# Reading a Nanobody Interface with a Bacterial Nucleotidyltransferase

The target is a bacterial nucleotidyltransferase: MMTQRTIVAALNGKRAYMHEQFGVKKLALFGSFAAGTAGKSSDVDLIIEFDRPIGLKFMRLAEYLEKLLGRKVDVLTPDGLKGIRTKTAADSIRKGLKYV

The starting binder is a nanobody: EVQLVESGGGVVQPGGSLRLSCAASGFDLGYDIMYWYRQAAGIERELIASIDHSGYPDYVDSVKGRFTISRDNSENTMYLQMNSLRAEDTGLYYCAKLDGFFFDDRDRPKDLLYWGQGTLVTVSS

Predicted structure:
């Protein structure tokens, strides 16, 4: 069963690879895995900051993360977070971030 | 409610041009990573172009130099300018966004991408 700890360990084990191949600078969990309320079918919700534009490689990163974690991922960027129109949802995400 | 509506498809001759539009509602596309995909009959959807929040475009080799992705944030619309069209460009063209912006409907099943309905492009002599 994937837990917050196993997800964090898997992501940390691949930080150098993700930075080199995809420009991943910062990585954080949000949502049910960050809150410790994830079920068996929960998606992994990630906020990812990049140090360079990655263009089409973003889809390859998403695919890589799904294989690494064995479940679907949702990805948000810091700019995407700014675009959330529901202020309470955006604030909840910011308060619940678990940096990797 | 989040919606993506593609338009601008049609029938053109080889070498011709079309401009596709993707009208977004329910979110501000200028904060998002937006994509164009296409699907020829009998094959899987193919990613062809992206544009990020800063306006950085990227393309697959098969369309590079012929297609231009752009957006107008004031109209909340993304575009795909397609020039020098070839028969192999025929297909259904979809715009897509990252699903991570659907926080207004948190109980809804999620996919990585949220898709439009598609607009048909036919390149024939």

The site centers on a hydrophobic patch formed by the target's Leu56, Phe58 and Met59. Around it lie charged target residues, including Lys72, Asp74, Asp79 and Arg85. Numbering runs sequentially along each chain, without an antibody scheme.

All structures and outcomes here are computed predictions about the interface, not measurements. Each step compares a variant with the parent, the best design so far.

## Step 1: Positions 100, 101 and 106

Problem: What happens when CDR3 takes Gly100 to Met, Phe101 to Gln and Arg106 to Trp?

Solution: The variant comes out far behind in the prediction. In the parent, Gly100 grazes target Val75 and Leu76, Phe101 grazes target Ile84, and Arg106 has no stable partner. The variant cannot be placed reliably, and these faint contacts do not explain why.

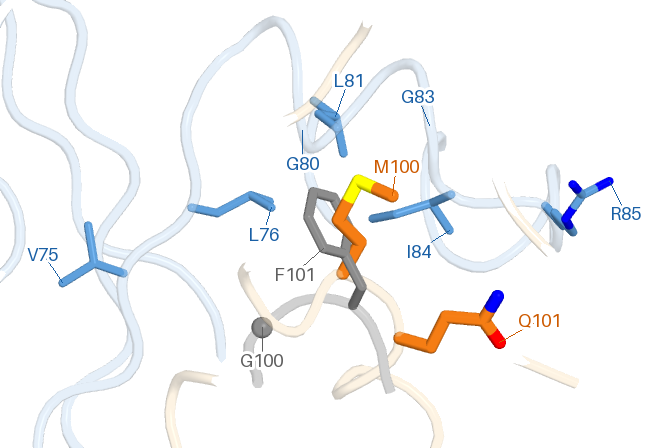
Phe101 to Gln and Gly100 to Met, with old side chains gray, new ones orange, and target residues including Val75, Leu76 and Ile84 blue. The close-ups each come from a single predicted structure, whose polar contacts are dashed; the text follows the consensus of the predictions, so the two can differ.

## Step 2: Positions 53, 98 and 112

Problem: How about His53 to Pro in CDR2, with Leu98 to Val and Leu112 to Tyr in CDR3?

Solution: Binding is much less likely, by the model. His53 hydrogen-bonds to target Asp79, while the leucines cover target Phe58, Met59 and Ala62. No dependable complex emerges, perhaps because polar and hydrophobic contacts are disturbed together.

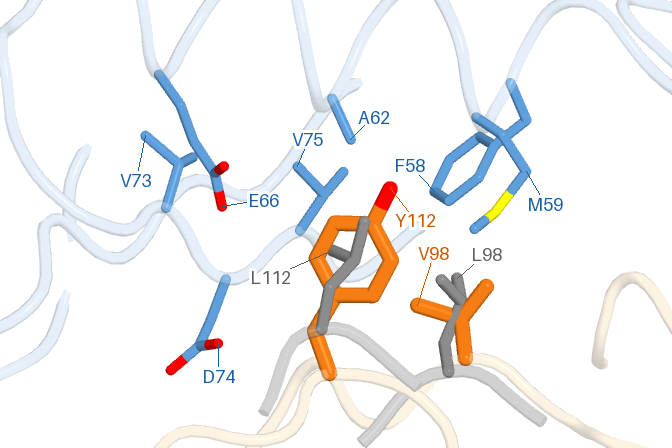
Leu112 to Tyr and Leu98 to Val near target Phe58, Met59 and Ala62.

## Step 3: Position 31

Problem: What does Tyr31 to Asn do in CDR1?

Solution: It puts the design far behind in the prediction. Tyr31 rests against target Lys82 and Gly83 and shares a backbone hydrogen bond with target Gly80. The variant's placement is uncertain, but Asn probably lacks the packing surface of a ring.

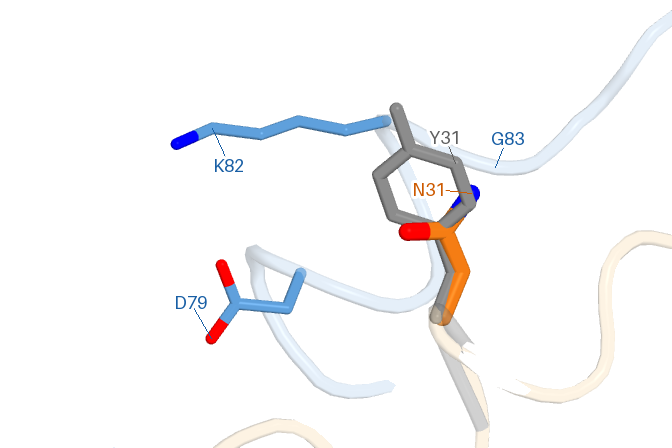
Tyr31 to Asn, overlaid on the parent's pose, near target Asp79, Lys82 and Gly83.

## Step 4: Positions 26, 28 and 50

Problem: Where do Gly26 to Trp and Asp28 to Trp in CDR1, plus Ser50 to Val in CDR2, lead?

Solution: This variant is far less likely to bind, by the model, and finds no convincing orientation. Gly26 and Ser50 only brush the target, whereas Asp28 forms a salt bridge with target Arg85. Lost charge or added bulk could be responsible.

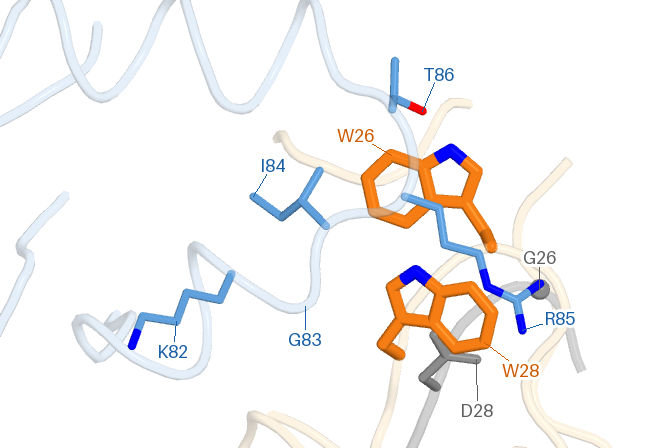
Asp28 to Trp and Gly26 to Trp near target Lys82 and Arg85.

## Step 5: Positions 28 and 110

Problem: What about Asp28 to Tyr, paired with Lys110 to Arg in CDR3?

Solution: The pair lands far behind in the prediction, with no trustworthy complex. The original residues form salt bridges with target Arg85 and Asp74, respectively. Arg preserves a charge while Tyr removes one, making position 28 the likelier, though unproven, cause.

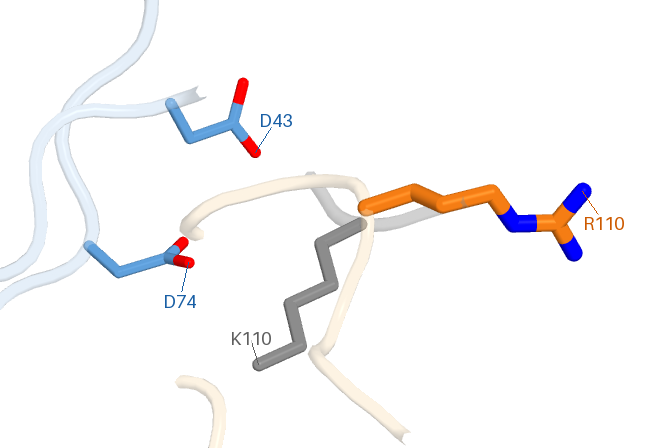
Lys110 to Arg near target Asp43 and Asp74.

## Step 6: Positions 31, 50 and 58

Problem: How does Tyr31 to His fare alongside Ser50 to Met and Asp58 to Leu in CDR2?

Solution: By the model, binding becomes much less likely. Asp58 lies against target Gly55 and Leu56 and hydrogen-bonds to the latter's backbone, which a leucine side chain cannot do. Without a reliable structure, the mutations' effects remain entangled.

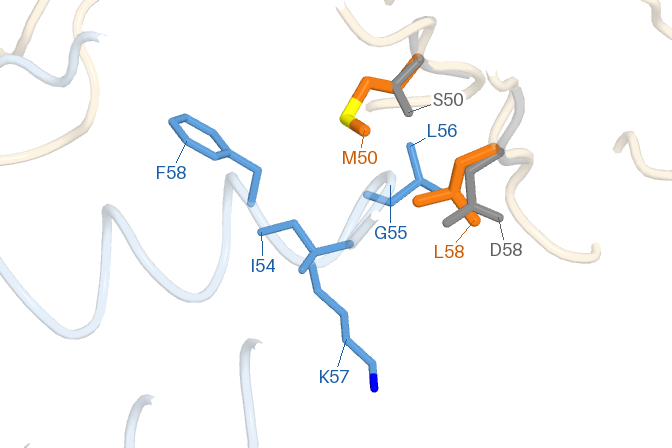
Asp58 to Leu and Ser50 to Met, overlaid on the parent's pose, near target Gly55 and Leu56.

## Step 7: Position 99

Problem: What follows from Asp99 to Asn in CDR3?

Solution: The variant comes out ahead in the prediction and becomes the parent. Asp99 skims target Asp74, while Asn makes no lasting contact, so removing the charge may ease repulsion. The gain comes despite Lys110 losing its salt bridge to target Asp74 and Leu112 leaving target Ala62.

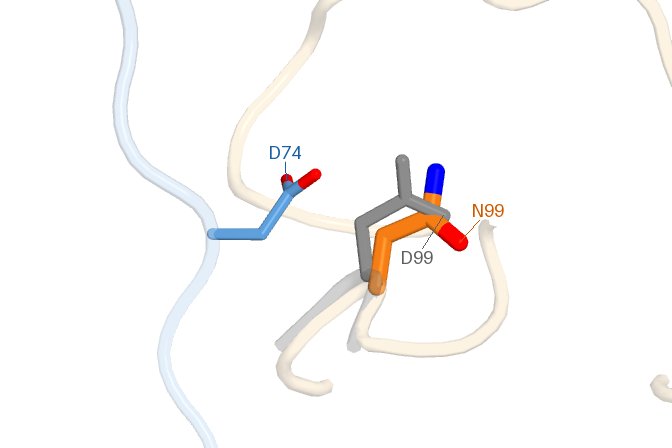
Asp99 to Asn near target Asp74.

## Step 8: Positions 58 and 100

Problem: How does this parent respond to Asp58 to Tyr and Gly100 to Met?

Solution: It becomes far less likely to bind, by the model, and its placement is unresolved. Asp58's hydrogen bond to the target's Leu56 backbone is presumably lost. Replacing Gly100, which grazes target Leu76, may also restrict the loop.

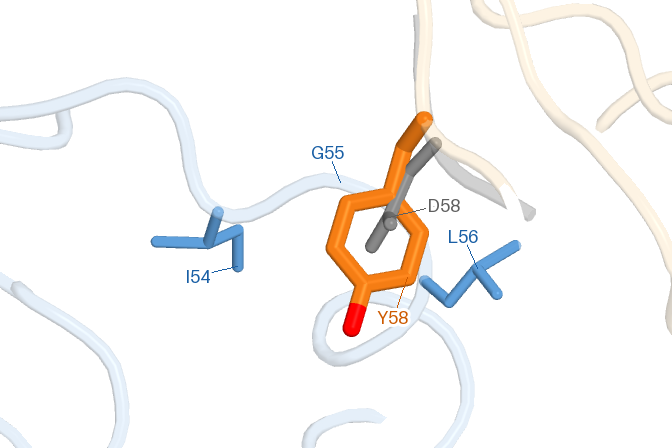
Asp58 to Tyr near target Ile54, Gly55 and Leu56.

## Step 9: Positions 53 and 58

Problem: What if Asp58 to Tyr comes with His53 to Tyr instead?

Solution: This combination also falls far behind in the prediction. Both original residues make hydrogen bonds, Asp58 to target Leu56 and His53 to target Asp79. Larger tyrosines may not fit that geometry, though there is no credible complex to inspect.

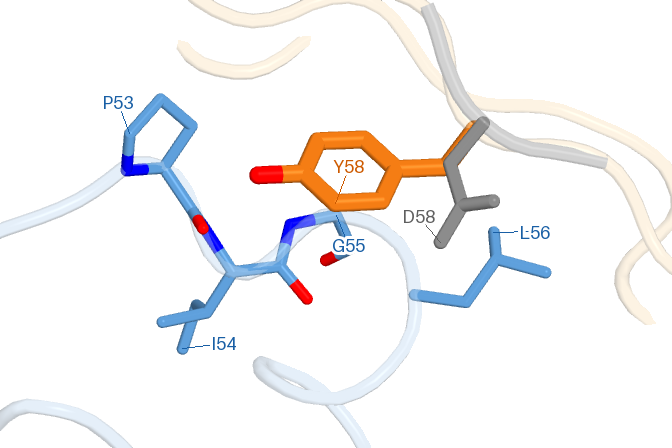
Asp58 to Tyr, overlaid on the parent's pose, near target Pro53, Gly55 and Leu56.

## Step 10: Positions 56 and 59

Problem: What do Tyr56 to Ser and Tyr59 to Val do in CDR2?

Solution: They make binding less likely, by the model. Tyr56 covers target Pro53 and Gly55, but Ser hardly reaches that proline. Position 59 stays peripheral. The binder's Asp58 also loses its hold on target Gly55 and Leu56, suggesting that these neighboring contacts support each other.

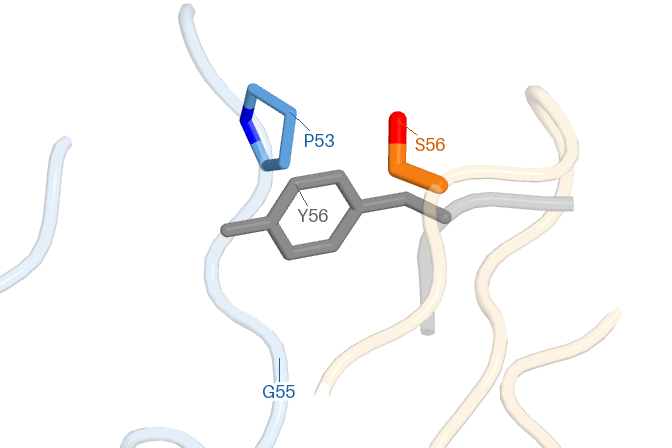
Tyr56 to Ser near target Pro53 and Gly55.

## Step 11: Positions 101 and 110

Problem: What comes of Phe101 to Gly and Lys110 to His in CDR3?

Solution: The design moves ahead in the prediction, and both mutations carry forward. Lys110 by now only skirts target Asp43 and Lys72, whereas His packs against and hydrogen-bonds to target Asp43 and Asp74. Gly101 gives up packing on target Ile84 but may free the loop. Either mutation could drive the gain.

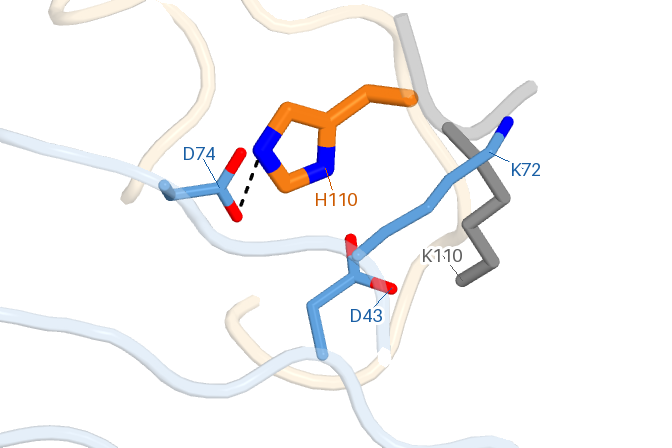
Lys110 to His near target Asp43, Lys72 and Asp74.

## Step 12: Position 31

Problem: What does Tyr31 to His do on its own?

Solution: It comes out about level in the prediction, so the parent stays. His loses packing on target Asp79 but keeps the contacts with target Gly80, Lys82 and Gly83. Elsewhere, Asp111 regains a salt bridge with target Lys72. Compared with Asn in step 3, this suggests that a flat ring matters here.

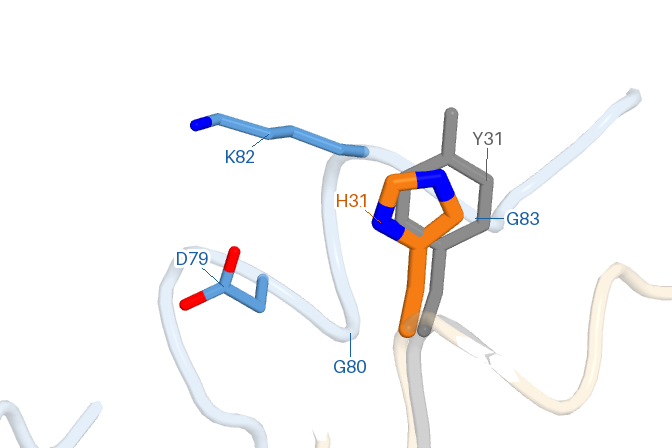
Tyr31 to His near target Asp79, Gly80, Lys82 and Gly83.

## Step 13: Positions 32, 33 and 113

Problem: How about Asp32 to Tyr and Ile33 to Pro in CDR1, with Leu113 to Ile in CDR3?

Solution: The variant is far more likely to bind, by the model, and becomes the parent. Asp32 has no consistent partner, but Tyr lies on target Gly80 and hydrogen-bonds to its backbone. Pro33 and Ile113 retain their predecessors' contacts with target Phe58 and Met59, respectively.

Elsewhere, the binder's Tyr37 and Leu98 gain packing on target Met59, and Ser50 hydrogen-bonds to the target's Leu56 backbone. Phe27 loses its bond to target Arg85, and Leu112 leaves target Met59. The interface seems to settle more snugly, though no single mutation can take the credit.

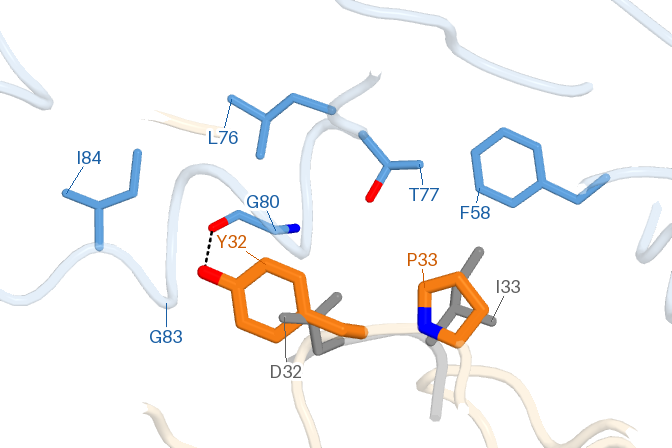
Asp32 to Tyr and Ile33 to Pro near target Phe58 and Gly80.

## Step 14: Positions 52 and 112

Problem: What happens with Asp52 to Trp in CDR2 and Leu112 to Lys in CDR3?

Solution: The design drops far behind in the prediction. Asp52 only brushes target Pro53, while Trp reaches target Phe50, Pro53, Ile54 and Phe58. Lys112 forms a salt bridge with target Glu66 but abandons leucine's packing on target Ala62 and Glu63. The binder's Tyr37, Tyr56 and Leu98 also lose contacts, so the additions may disrupt the wider fit.

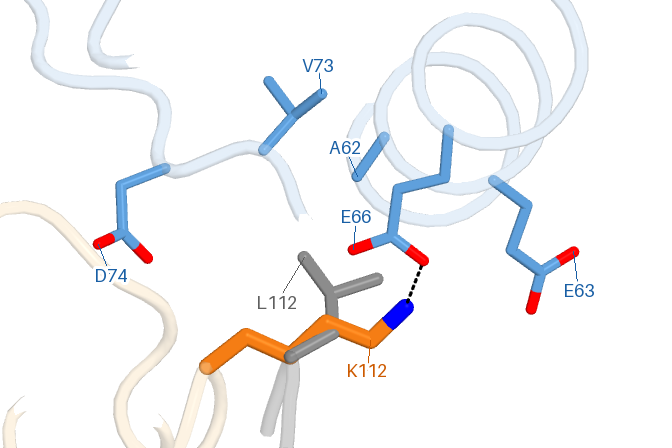
Leu112 to Lys near target Ala62, Glu63 and Glu66.

## Step 15: Positions 99 and 110

Problem: Where do Asn99 to Gly and His110 to Arg leave the design?

Solution: It is about as likely to bind, by the model, and the parent stays. In this parent, His110 merely grazes target Lys72. Arg forms salt bridges with target Asp43, Asp45 and Asp74, and the binder's Phe103 gains packing. Losses may offset this, including the backbone bonds from Asn99 to target Val75 and from Gly101 to target Asp74, and Asp111's bridge to target Lys72.

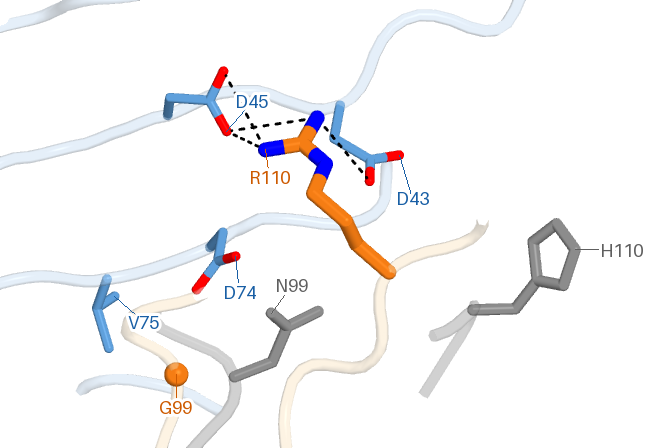
His110 to Arg and Asn99 to Gly, with the parent overlaid on the new pose, near target Asp43, Asp45, Asp74 and Val75.

## Step 16: Position 113

Problem: What does Ile113 to Met do in CDR3?

Solution: It comes out behind in the prediction. Both side chains touch target Met59, and Leu112 now joins in. However, Pro33 leaves target Phe58, Tyr37 leaves target Met59, and Ser50 loses its bond to target Leu56. A compact, branched side chain may support this arrangement better than flexible Met.

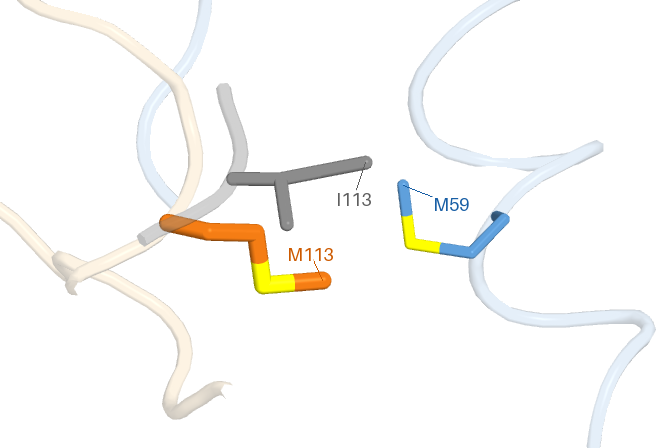
Ile113 to Met near target Met59.

## What this target wants

The best design is the variant from step 13, carrying Asp32 to Tyr, Ile33 to Pro, Asp99 to Asn, Phe101 to Gly, Lys110 to His and Leu113 to Ile. It comes out far ahead of the start in the prediction, with a confidently modelled interface.

Its sequence is: EVQLVESGGGVVQPGGSLRLSCAASGFDLGYYPMYWYRQAAGIERELIASIDHSGYPDYVDSVKGRFTISRDNSENTMYLQMNSLRAEDTGLYYCAKLNGGFFDDRDRPHDLIYWGQGTLVTVSS

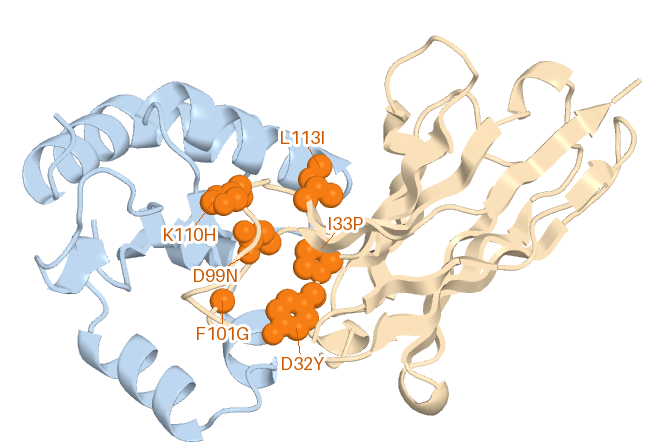
The final complex, with the target pale blue, the binder pale orange and side chains that differ from the start as orange spheres.

The predictions favor hydrophobic cover over target Leu56, Phe58 and Met59, supplied by the binder's Pro33, Tyr35, Tyr37, Leu47, Leu98 and Ile113, with Tyr56 and Leu112 packing alongside. Near target Gly80, they favor a ring at binder position 31 and, as part of a combined change, Tyr32.

Around that core, they favor well-placed polar groups: Asp28 for target Arg85, His53 for target Asp79, Asp111 for target Lys72, and Ser50 and Asp58 for the target's Leu56 backbone. Near target Asp74, neutral Asn99 is preferred to Asp, while Gly100 and Gly101 offer backbone hydrogen bonds.

The predictions disfavor Asn31 and Met113. Every variant replacing the binder's Asp28, His53, Tyr56, Asp58, Gly100 or Leu112 also falls behind, although always alongside other mutations. Extra bulk or new salt bridges bring no predicted advantage here when existing packing and backbone bonds are given up in exchange.